The target was an F5/8 type C domain-containing protein from a marine sediment metagenome.

Target sequence: MPFDENLVLHDGTTITADISPTSLTRTNGSAVIDLGKTKVSGLYASLFTGEAMAEADDKMQVTIEESAAVASGWQEIARFPEVSAAQRERSLSFITSQRYIRAKIDITDDDGGGDFSLANVNILLGTSPENDVSQV

Starting minibinder: GPPPVDEIDADAASPEELVATLEAKLAELIREGKDEDKIAMIAFLLREYRRLHPKVILRLAIKNLRR

Backbone model:
Amino acid sequence: MPFDENLVLHDGTTITADISPTSLTRTNGSAVIDLGKTKVSGLYASLFTGEAMAEADDKMQVTIEESAAVASGWQEIARFPEVSAAQRERSLSFITSQRYIRAKIDITDDDGGGDFSLANVNILLGTSPENDVSQV
Amino acid sequence: GPPPVDEIDADAASPEELVATLEAKLAELIREGKDEDKIAMIAFLLREYRRLHPKVILRLAIKNLRR
């Protein structure tokens, strides 16, 4: 199915640094998603964190961003609560006026150790059954 | 029985076969009382597959288990 890959914002690849995708080709587990059209509503993102943070001071912020272009012009449209504990799952509903979306991942290592490592983070894009998005 | 996670061809296998393999792995982990993080991950991805219906979620689960 040609749009199966458009449902994966982050594929579980271990996160060791900030990720801000600027390509439709998956890099470091993340990719820009092409919705194929603008003004898509009823969008839904799921964030799964499968492992605990190695350090109590480690934090991860995941934001959903939109853009008219793949490489630039990214603007936040939604954000998950900051991940700092054994939170398994969160979801967001949002709408976008733009054709492209991504999950921007920002990490904080407050001890300055530089060894942030979080495996098994999965971020998926979905739609409400009530909204007709041509990706199904 | 279904092919084990380490042997199944995630690209060629049917969604039904991938589900069977993942459910067998989930049951195995629960029975062994091990690796709660993997149990939660498989359960999450199977639930998202059942809601969204795309095969890529099942392939993602296989990839994560082989990691």
């Amino acid at each position: 199915m040609p749009f199966d890959e458009n449902l994966v914002l982050h594929d579980g690849t271990t996160i060791t640094a900030d990720i801000s995708p600027t390509s439709l080709t998956r890099t470091n587990g993340s990719a820009v998603i092409d919705l194929g059209k603008t003004k898509v509503s009823g969008l839904y993102a799921s964030l799964f964190t499968g492992e605990a943070m190695a350090e109590a001071d480690d934090k991860m912020q995941v934001t959903i961003e939109e853009s008219a272009a793949v490489a630039s012009g990214w603007q936040e449209i939604a954000r998950f609560p900051e991940v700092s504990a054994a939170q398994r799952e969160r979801s967001l509903s949002f709408i976008t006026s733009q054709r492209y979306i991504r999950a921007k991942i920002d990490i904080t290592d407050d001890d300055g150790g530089g060894d942030f490592s979080l495996a098994n983070v999965n971020i998926l894009l979905g739609t409400s059954p009530e909204n007709d998005v041509s990706q199904v | 029985g279904p092919p084990p996670v380490d042997e199944i061809d995630a690209d060629a296998a049917s969604p039904e076969e991938l589900v069977a393999t993942l459910e067998a792995k989930l049951a195995e982990l629960i029975r062994e009382g091990k690796d709660e993080d993997k149990i939660a991950m498989i359960a999450f991805l199977l639930r998202e597959y059942r809601r969204l219906h795309p095969k890529v979620i099942l392939r993602l689960a296989i990839k994560n288990l082989r990691r």

Every structure and outcome here came from computational prediction, with nothing measured in an assay.

## Variant 1: L52→Q

L52, in helix 2 of the binder, rested against target G126. When L52→Q was introduced, the predicted complex was tighter. The glutamine hydrogen bonded to the backbone of target T127, and binder E48 picked up a hydrogen bond to target Y44. An amide probably suited this spot because it could pair with exposed backbone, which a leucine side chain cannot do. This became the working design.

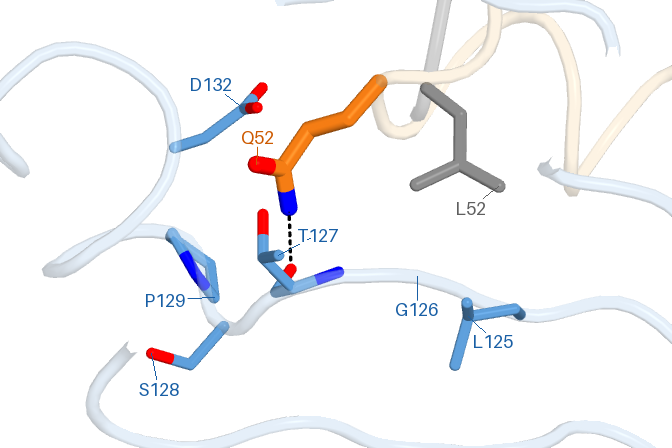
L52→Q near target G126 and T127, with the old side chain in gray, the new one in orange and target residues in blue. Only one of the repeated predictions is pictured each time, with dashes for its possible hydrogen bonds; a bond that most other predictions lack is treated as absent in the text.

## Variant 2: A40→S and R47→Q

In binder helix 2, A40 sat against target F48 and R88, while R47 formed a salt bridge with target E89. The predicted verdict on A40→S with R47→Q was an impaired binder. The model could not place it reliably on the target. Losing the charge pair or putting a hydroxyl beside an aromatic ring could each have hurt, but the effects were not separated.

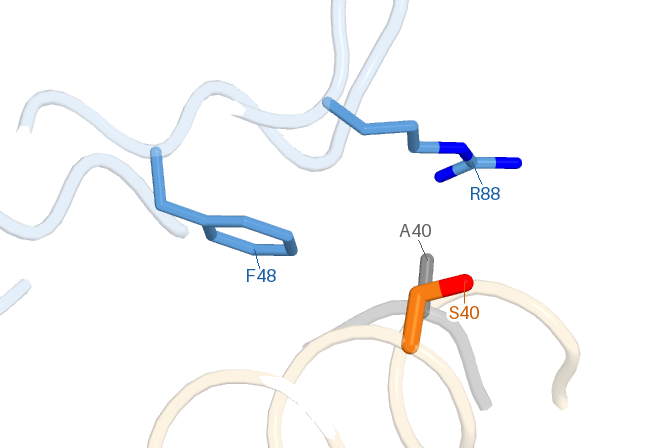
A40→S beside target F48 and R88.

## Variant 3: F44→E

Binder F44, in helix 2, lay across target S46, F48, E89 and L124. Computationally, the binder carrying F44→E bound less favorably than the working design.

The glutamate kept only the contact with target F48, and the binder shifted. Its A40 and M41 left target F48, and its E48 lost the hydrogen bond to target S46. Binder M41, L45 and E48 found new packing on target G50, F48 and Y44, respectively. A carboxylate was probably a poor match for a largely hydrophobic patch bordered by acidic E89.

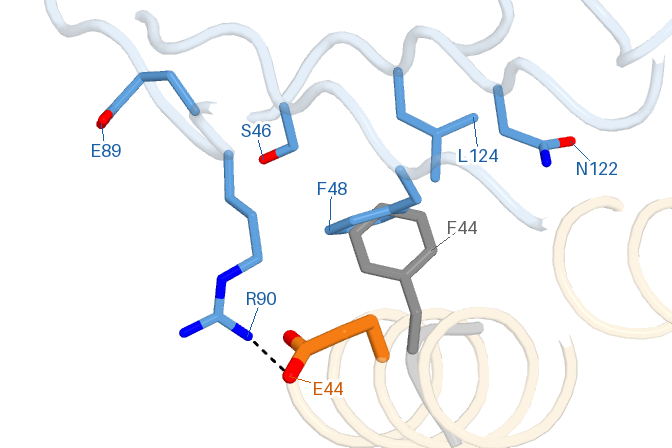
F44→E among target S46, F48, E89 and L124.

## Variant 4: R51→V and Q52→Y

At the end of binder helix 2, R51 lay against target Y44 and hydrogen bonded to it, while Q52 bonded to the backbone of target T127. With R51→V and Q52→Y in place, affinity was expected to fall sharply. No dependable binding arrangement emerged. Disrupting neighboring hydrogen bonds was a plausible cause, though this pair alone could not show which change mattered more.

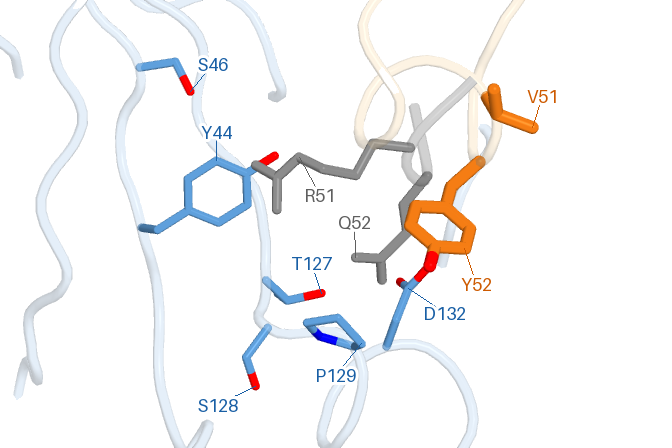
R51→V and Q52→Y laid onto the earlier design's pose, near target Y44, S46 and T127.

## Variant 5: M41→Y and R47→N

Binder M41 touched target F48 and N120, and R47, farther along helix 2, paired with target E89. M41→Y with R47→N was worth a look because it severely impaired predicted binding. The binder's placement became uncertain. A rigid ring may not have fitted where flexible methionine did, and a short, neutral asparagine could not preserve the salt bridge. Both variants that removed R47 had fared badly, but each carried a second change.

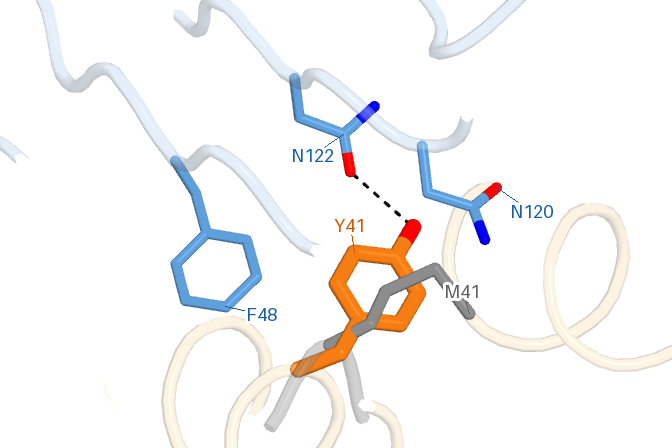
M41→Y beside target F48, N120 and N122.

## Variant 6: R67→L

R67, the binder's last residue, made a salt bridge with target D11, hydrogen bonded to that residue's backbone and to T13, and touched G12. As a result of R67→L, predicted affinity dropped. The leucine found no lasting contact with the target, presumably because a hydrocarbon side chain offered this polar loop neither charge nor hydrogen bonds.

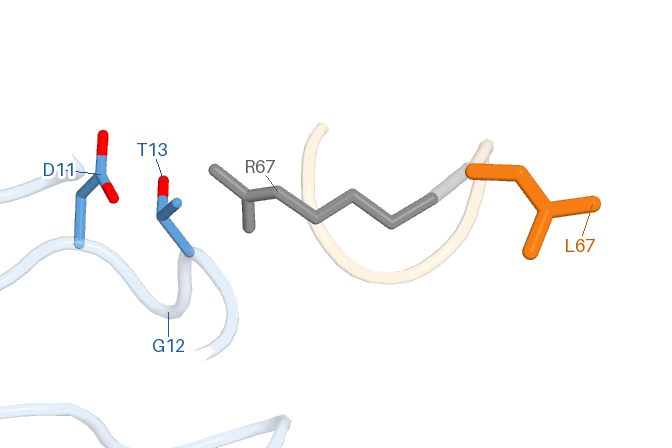
R67→L next to target D11, G12 and T13.

## Variant 7: A40→Q

The methyl group of binder A40, in helix 2, met target F48 and R88. When A40→Q was introduced, the modelled complex was about as tight as before. Glutamine touched the same residues, and elsewhere binder R59 gained a salt bridge with target D4. The position apparently had room for a longer, polar side chain without benefiting from it. The change was not kept.

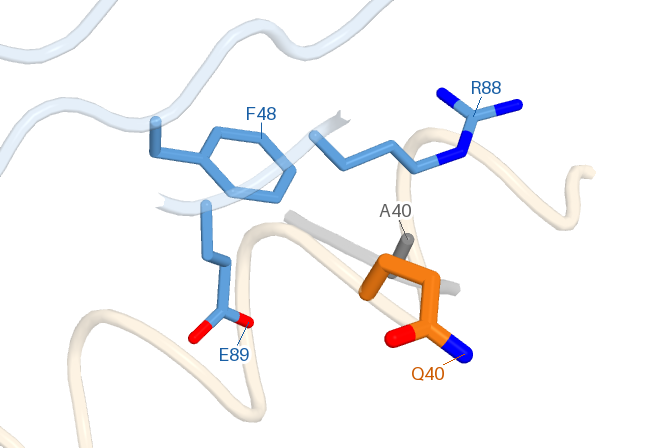
A40→Q with target F48, R88 and E89.

## Variant 8: Q52→Y

Binder Q52, which hydrogen bonded to the backbone of target T127, was now changed on its own. For Q52→Y, the computed verdict was a weaker binder.

The tyrosine hydrogen bonded to target Y44 and lay against Y44, S128 and D132, while binder R51 lost its own hydrogen bond to Y44. The added packing seemingly did not repay the lost bonds. The drop was smaller than in variant 4, suggesting that R51→V had added to the damage there.

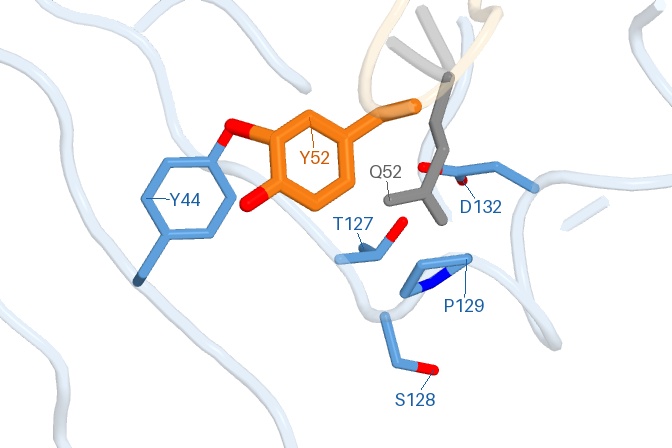
Q52→Y among target Y44, T127, S128 and D132.

## Variant 9: H53→Y

H53, in the loop between binder helices 2 and 3, hydrogen bonded to target Y44. Computationally, the binder carrying H53→Y bound comparably to the working design. The tyrosine made no consistent target contact, so the histidine's bond probably contributed little on balance. The working design kept H53.

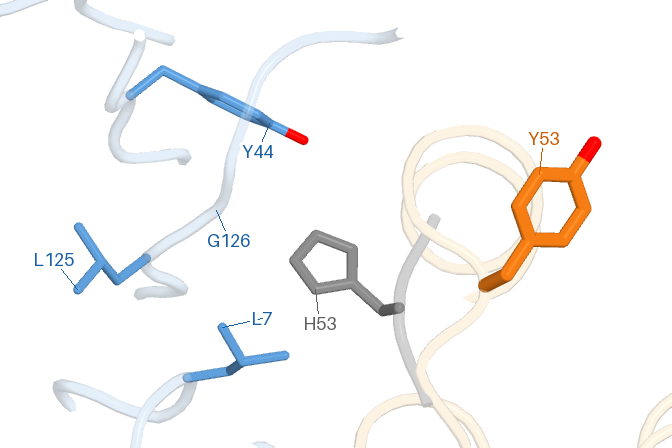
H53→Y near target L7, Y44 and G126.

## Variant 10: D37→N and F44→L

In binder helix 2, D37 formed a salt bridge with target R88 and touched G50 and the like-charged E51. Binder F44 covered target S46, F48, E89 and L124. Once the binder carried D37→N and F44→L, its affinity was predicted to fall. There was no trustworthy pose to inspect. Any relief from repulsion may have been outweighed by losing the salt bridge, the broad aromatic surface, or both.

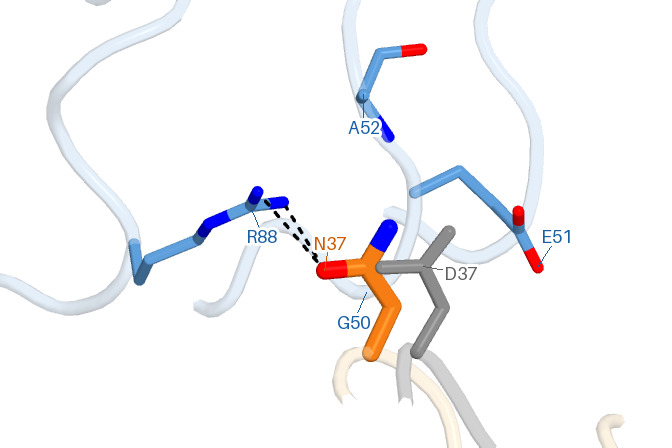
D37→N beside target G50, E51 and R88.

## Variant 11: R51→E and L60→A

Binder R51, in helix 2, leaned on target Y44 and hydrogen bonded to it, while L60, in helix 3, nestled against target V8 and D11. R51→E with L60→A was notable for a large loss of predicted binding. The model did not settle on a complex. One change reversed a charge and the other removed most of a hydrophobic side chain, so either could have been responsible.

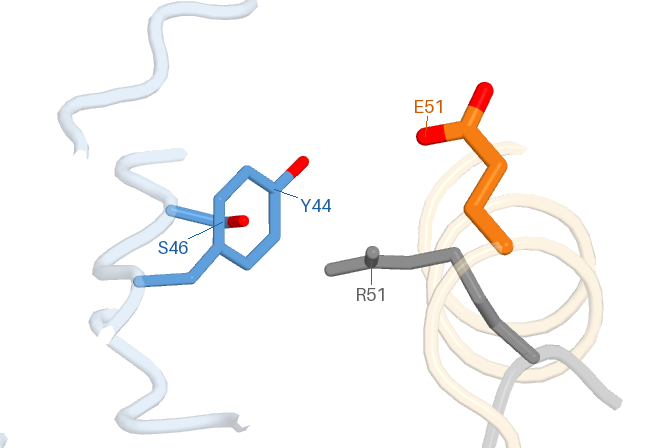
R51→E near target Y44 and S46.

## Variant 12: L60→F

Here the only change was at binder L60, the helix 3 contact with target V8 and D11. As a result of L60→F, much of the predicted affinity was lost, and no convincing bound structure remained. Since phenylalanine is also hydrophobic, the likely problem was size or shape: a broad, flat ring may not have fitted the space that held a branched leucine.

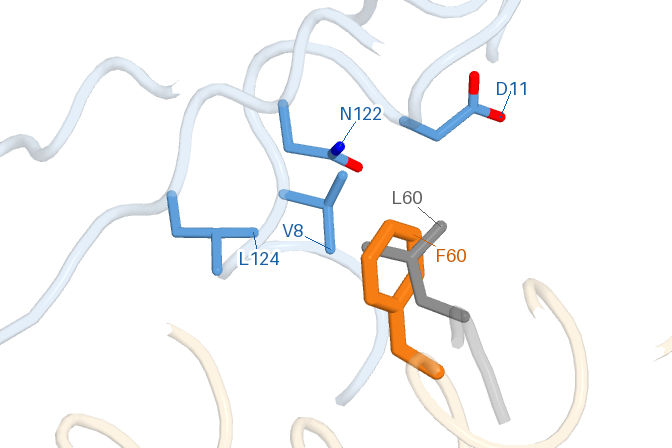
L60→F among target V8, D11, N122 and L124.

## Variant 13: M41→V and L60→H

Binder M41 reached from helix 2 to target F48 and N120, and L60 from helix 3 to target V8 and D11. When M41→V and L60→H were introduced, the predicted complex was weaker. Its geometry was too uncertain to read. Another ring at position 60 may have fitted poorly, but valine, shorter than methionine and less comfortable in a helix, could also have contributed.

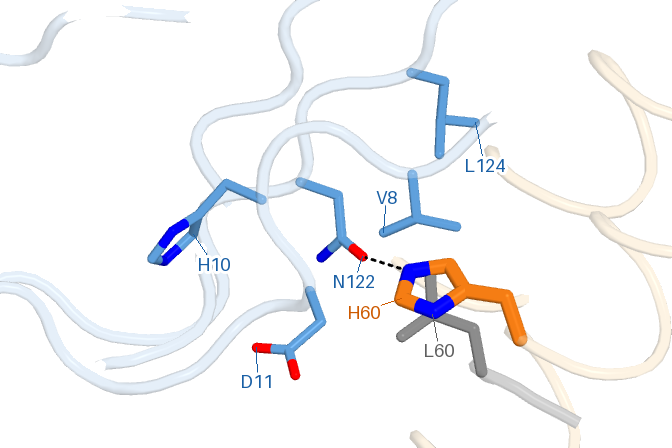
L60→H with target V8, H10, D11 and L124.

## Variant 14: H53→F and P54→S

In the binder loop leading into helix 3, H53 hydrogen bonded to target Y44 and P54 rested on target L7. The predicted verdict on H53→F with P54→S was a greatly improved binder.

F53 had no persistent target contact and S54 only grazed target L7, so the contacts did not explain the gain. Replacing proline may have let the loop position the helices better. The neutral result with the similar H53→Y hinted at that, but neither change was tested alone. Both entered the working design.

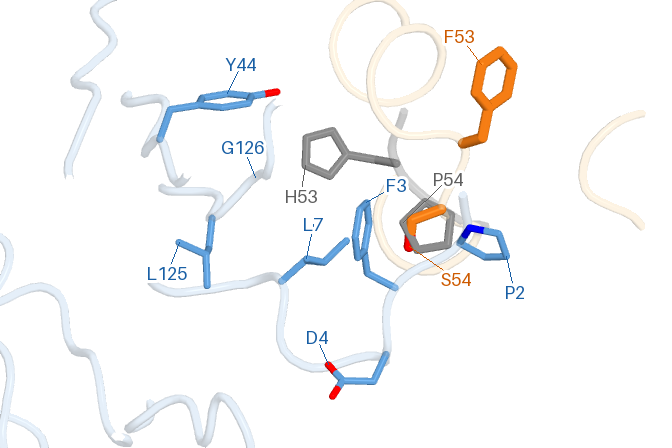
H53→F and P54→S near target D4, L7 and Y44.

## Variant 15: Q52→E and N64→Q

In the new working design, binder Q52 hydrogen bonded to target Y44 and touched G126, while N64, in helix 3, bonded to target N122. Computationally, the binder carrying Q52→E and N64→Q bound far less favorably.

E52 retained the old contacts, packed against target Y44 and added hydrogen bonds to T127, including its backbone. Q64 kept target N122 and reached the backbone of target D11. These richer contacts did not account for the loss. Partly burying a charge or ordering a longer side chain might have carried a hidden cost.

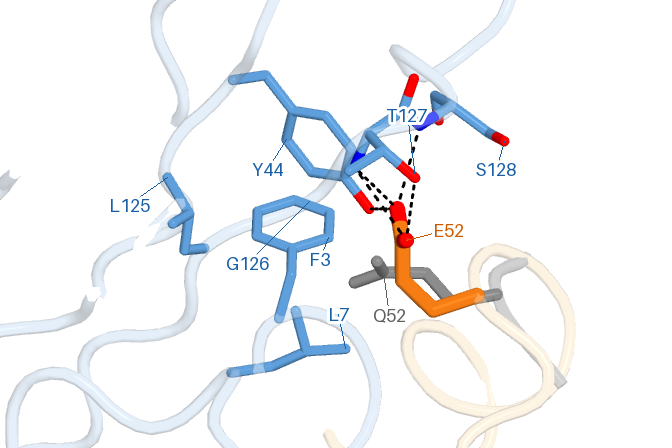
Q52→E among target Y44, G126 and T127.

## Variant 16: S54→L and R67→W

Binder loop residue S54 just brushed target L7, and the terminal R67 held target D11 through a salt bridge and a backbone hydrogen bond. With S54→L and R67→W in the binder, affinity was expected to fall steeply.

L54 settled against target L7, and W67 lay over target D11, G12 and T13. Losing arginine's polar bonds would fit the result of R67→L, although a bulkier residue at position 54 might also have disturbed the loop.

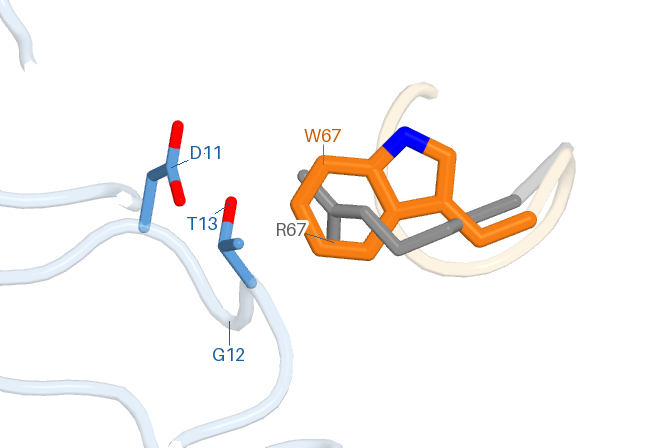
R67→W beside target D11, G12 and T13.

## Variant 17: E48→M and Q52→E

In helix 2, binder E48 hydrogen bonded to target Y44 and S46 and touched L124. Binder Q52 also bonded to target Y44 and rested on G126. E48→M with Q52→E was of interest because it left predicted binding about where it was.

M48 packed against target S46 and L124, while E52 stayed on target G126 and bonded to the backbone of T127 and S128. Glutamate at position 52 was therefore tolerable in this setting. Perhaps N64→Q had caused the loss in variant 15, or perhaps methionine offset a penalty here by removing a nearby negative charge. Neither change was kept.

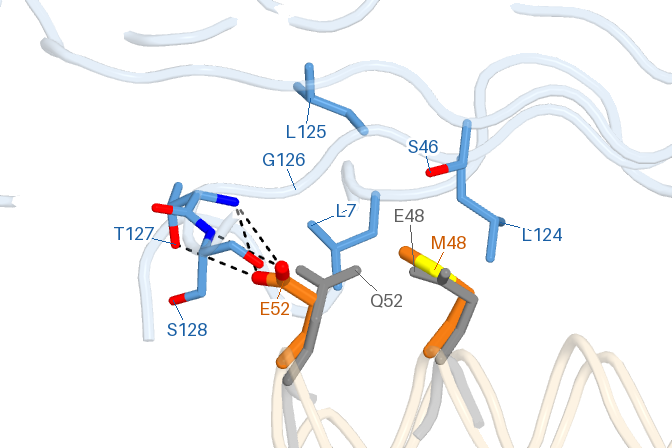
E48→M and Q52→E with target S46, L124, G126, T127 and S128.

## Variant 18: L26→K and L45→F

L26, in binder helix 1, had no regular contact with the target, and L45, in helix 2, only skimmed target N122 and L124. As a result of L26→K and L45→F, predicted affinity rose.

F45 packed against both of those target residues, and binder N64 gained a hydrogen bond to the backbone of target D11. Binder D37 no longer sat close to the like charge of target E51, and binder V56 lost contact with target E5. The larger ring plausibly filled a gap, though an indirect effect of L26→K could not be excluded. Both changes were kept.

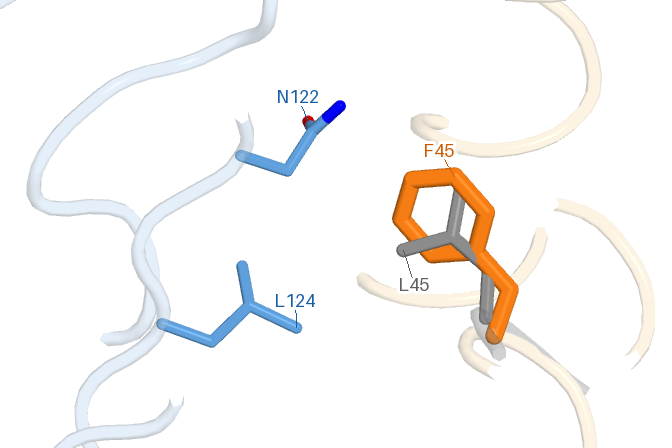
L45→F beside target N122 and L124.

## The final design and what the target wanted

Variant 18 was the best design overall. It carried L26→K, L45→F, L52→Q, H53→F and P54→S, had a confidently modelled interface, and was predicted to bind far better than the starting minibinder.

Final sequence: GPPPVDEIDADAASPEELVATLEAKKAELIREGKDEDKIAMIAFFLREYRRQFSKVILRLAIKNLRR

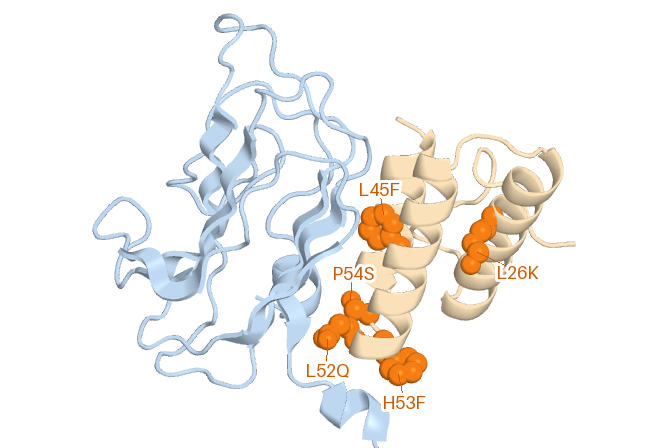
The whole final complex, with the target in pale blue, the binder in pale orange and side chains that differ from the start as orange spheres.

The predictions favored a hydrophobic face on binder helix 2, laid across the target strands bearing F48 and L124. Binder F44 sat at its center, with M41 and F45 alongside, while position 40 accepted alanine or glutamine. On helix 3, they favored leucine at position 60 against target V8 and D11.

Around that core, the favored design matched charges, pairing binder D37 with target R88, R47 with target E89 and K63 with target D11. Glutamine at binder position 52, the only change that helped when tested alone, bonded to target Y44 and T127. Binder E48 and N64 supplied further hydrogen bonds to the target strands. In the binder loop, the predictions strongly favored F53 and S54 as a pair, despite their minimal contact with the target.

The clearest things to avoid in the binder, by these predictions, were glutamate at 44, tyrosine at 52, phenylalanine at 60 and leucine in place of R67, even though R67 was not among the final model's steady contacts. Replacing D37, M41, R47, R51 or N64 also looked risky, but that evidence came only from paired changes.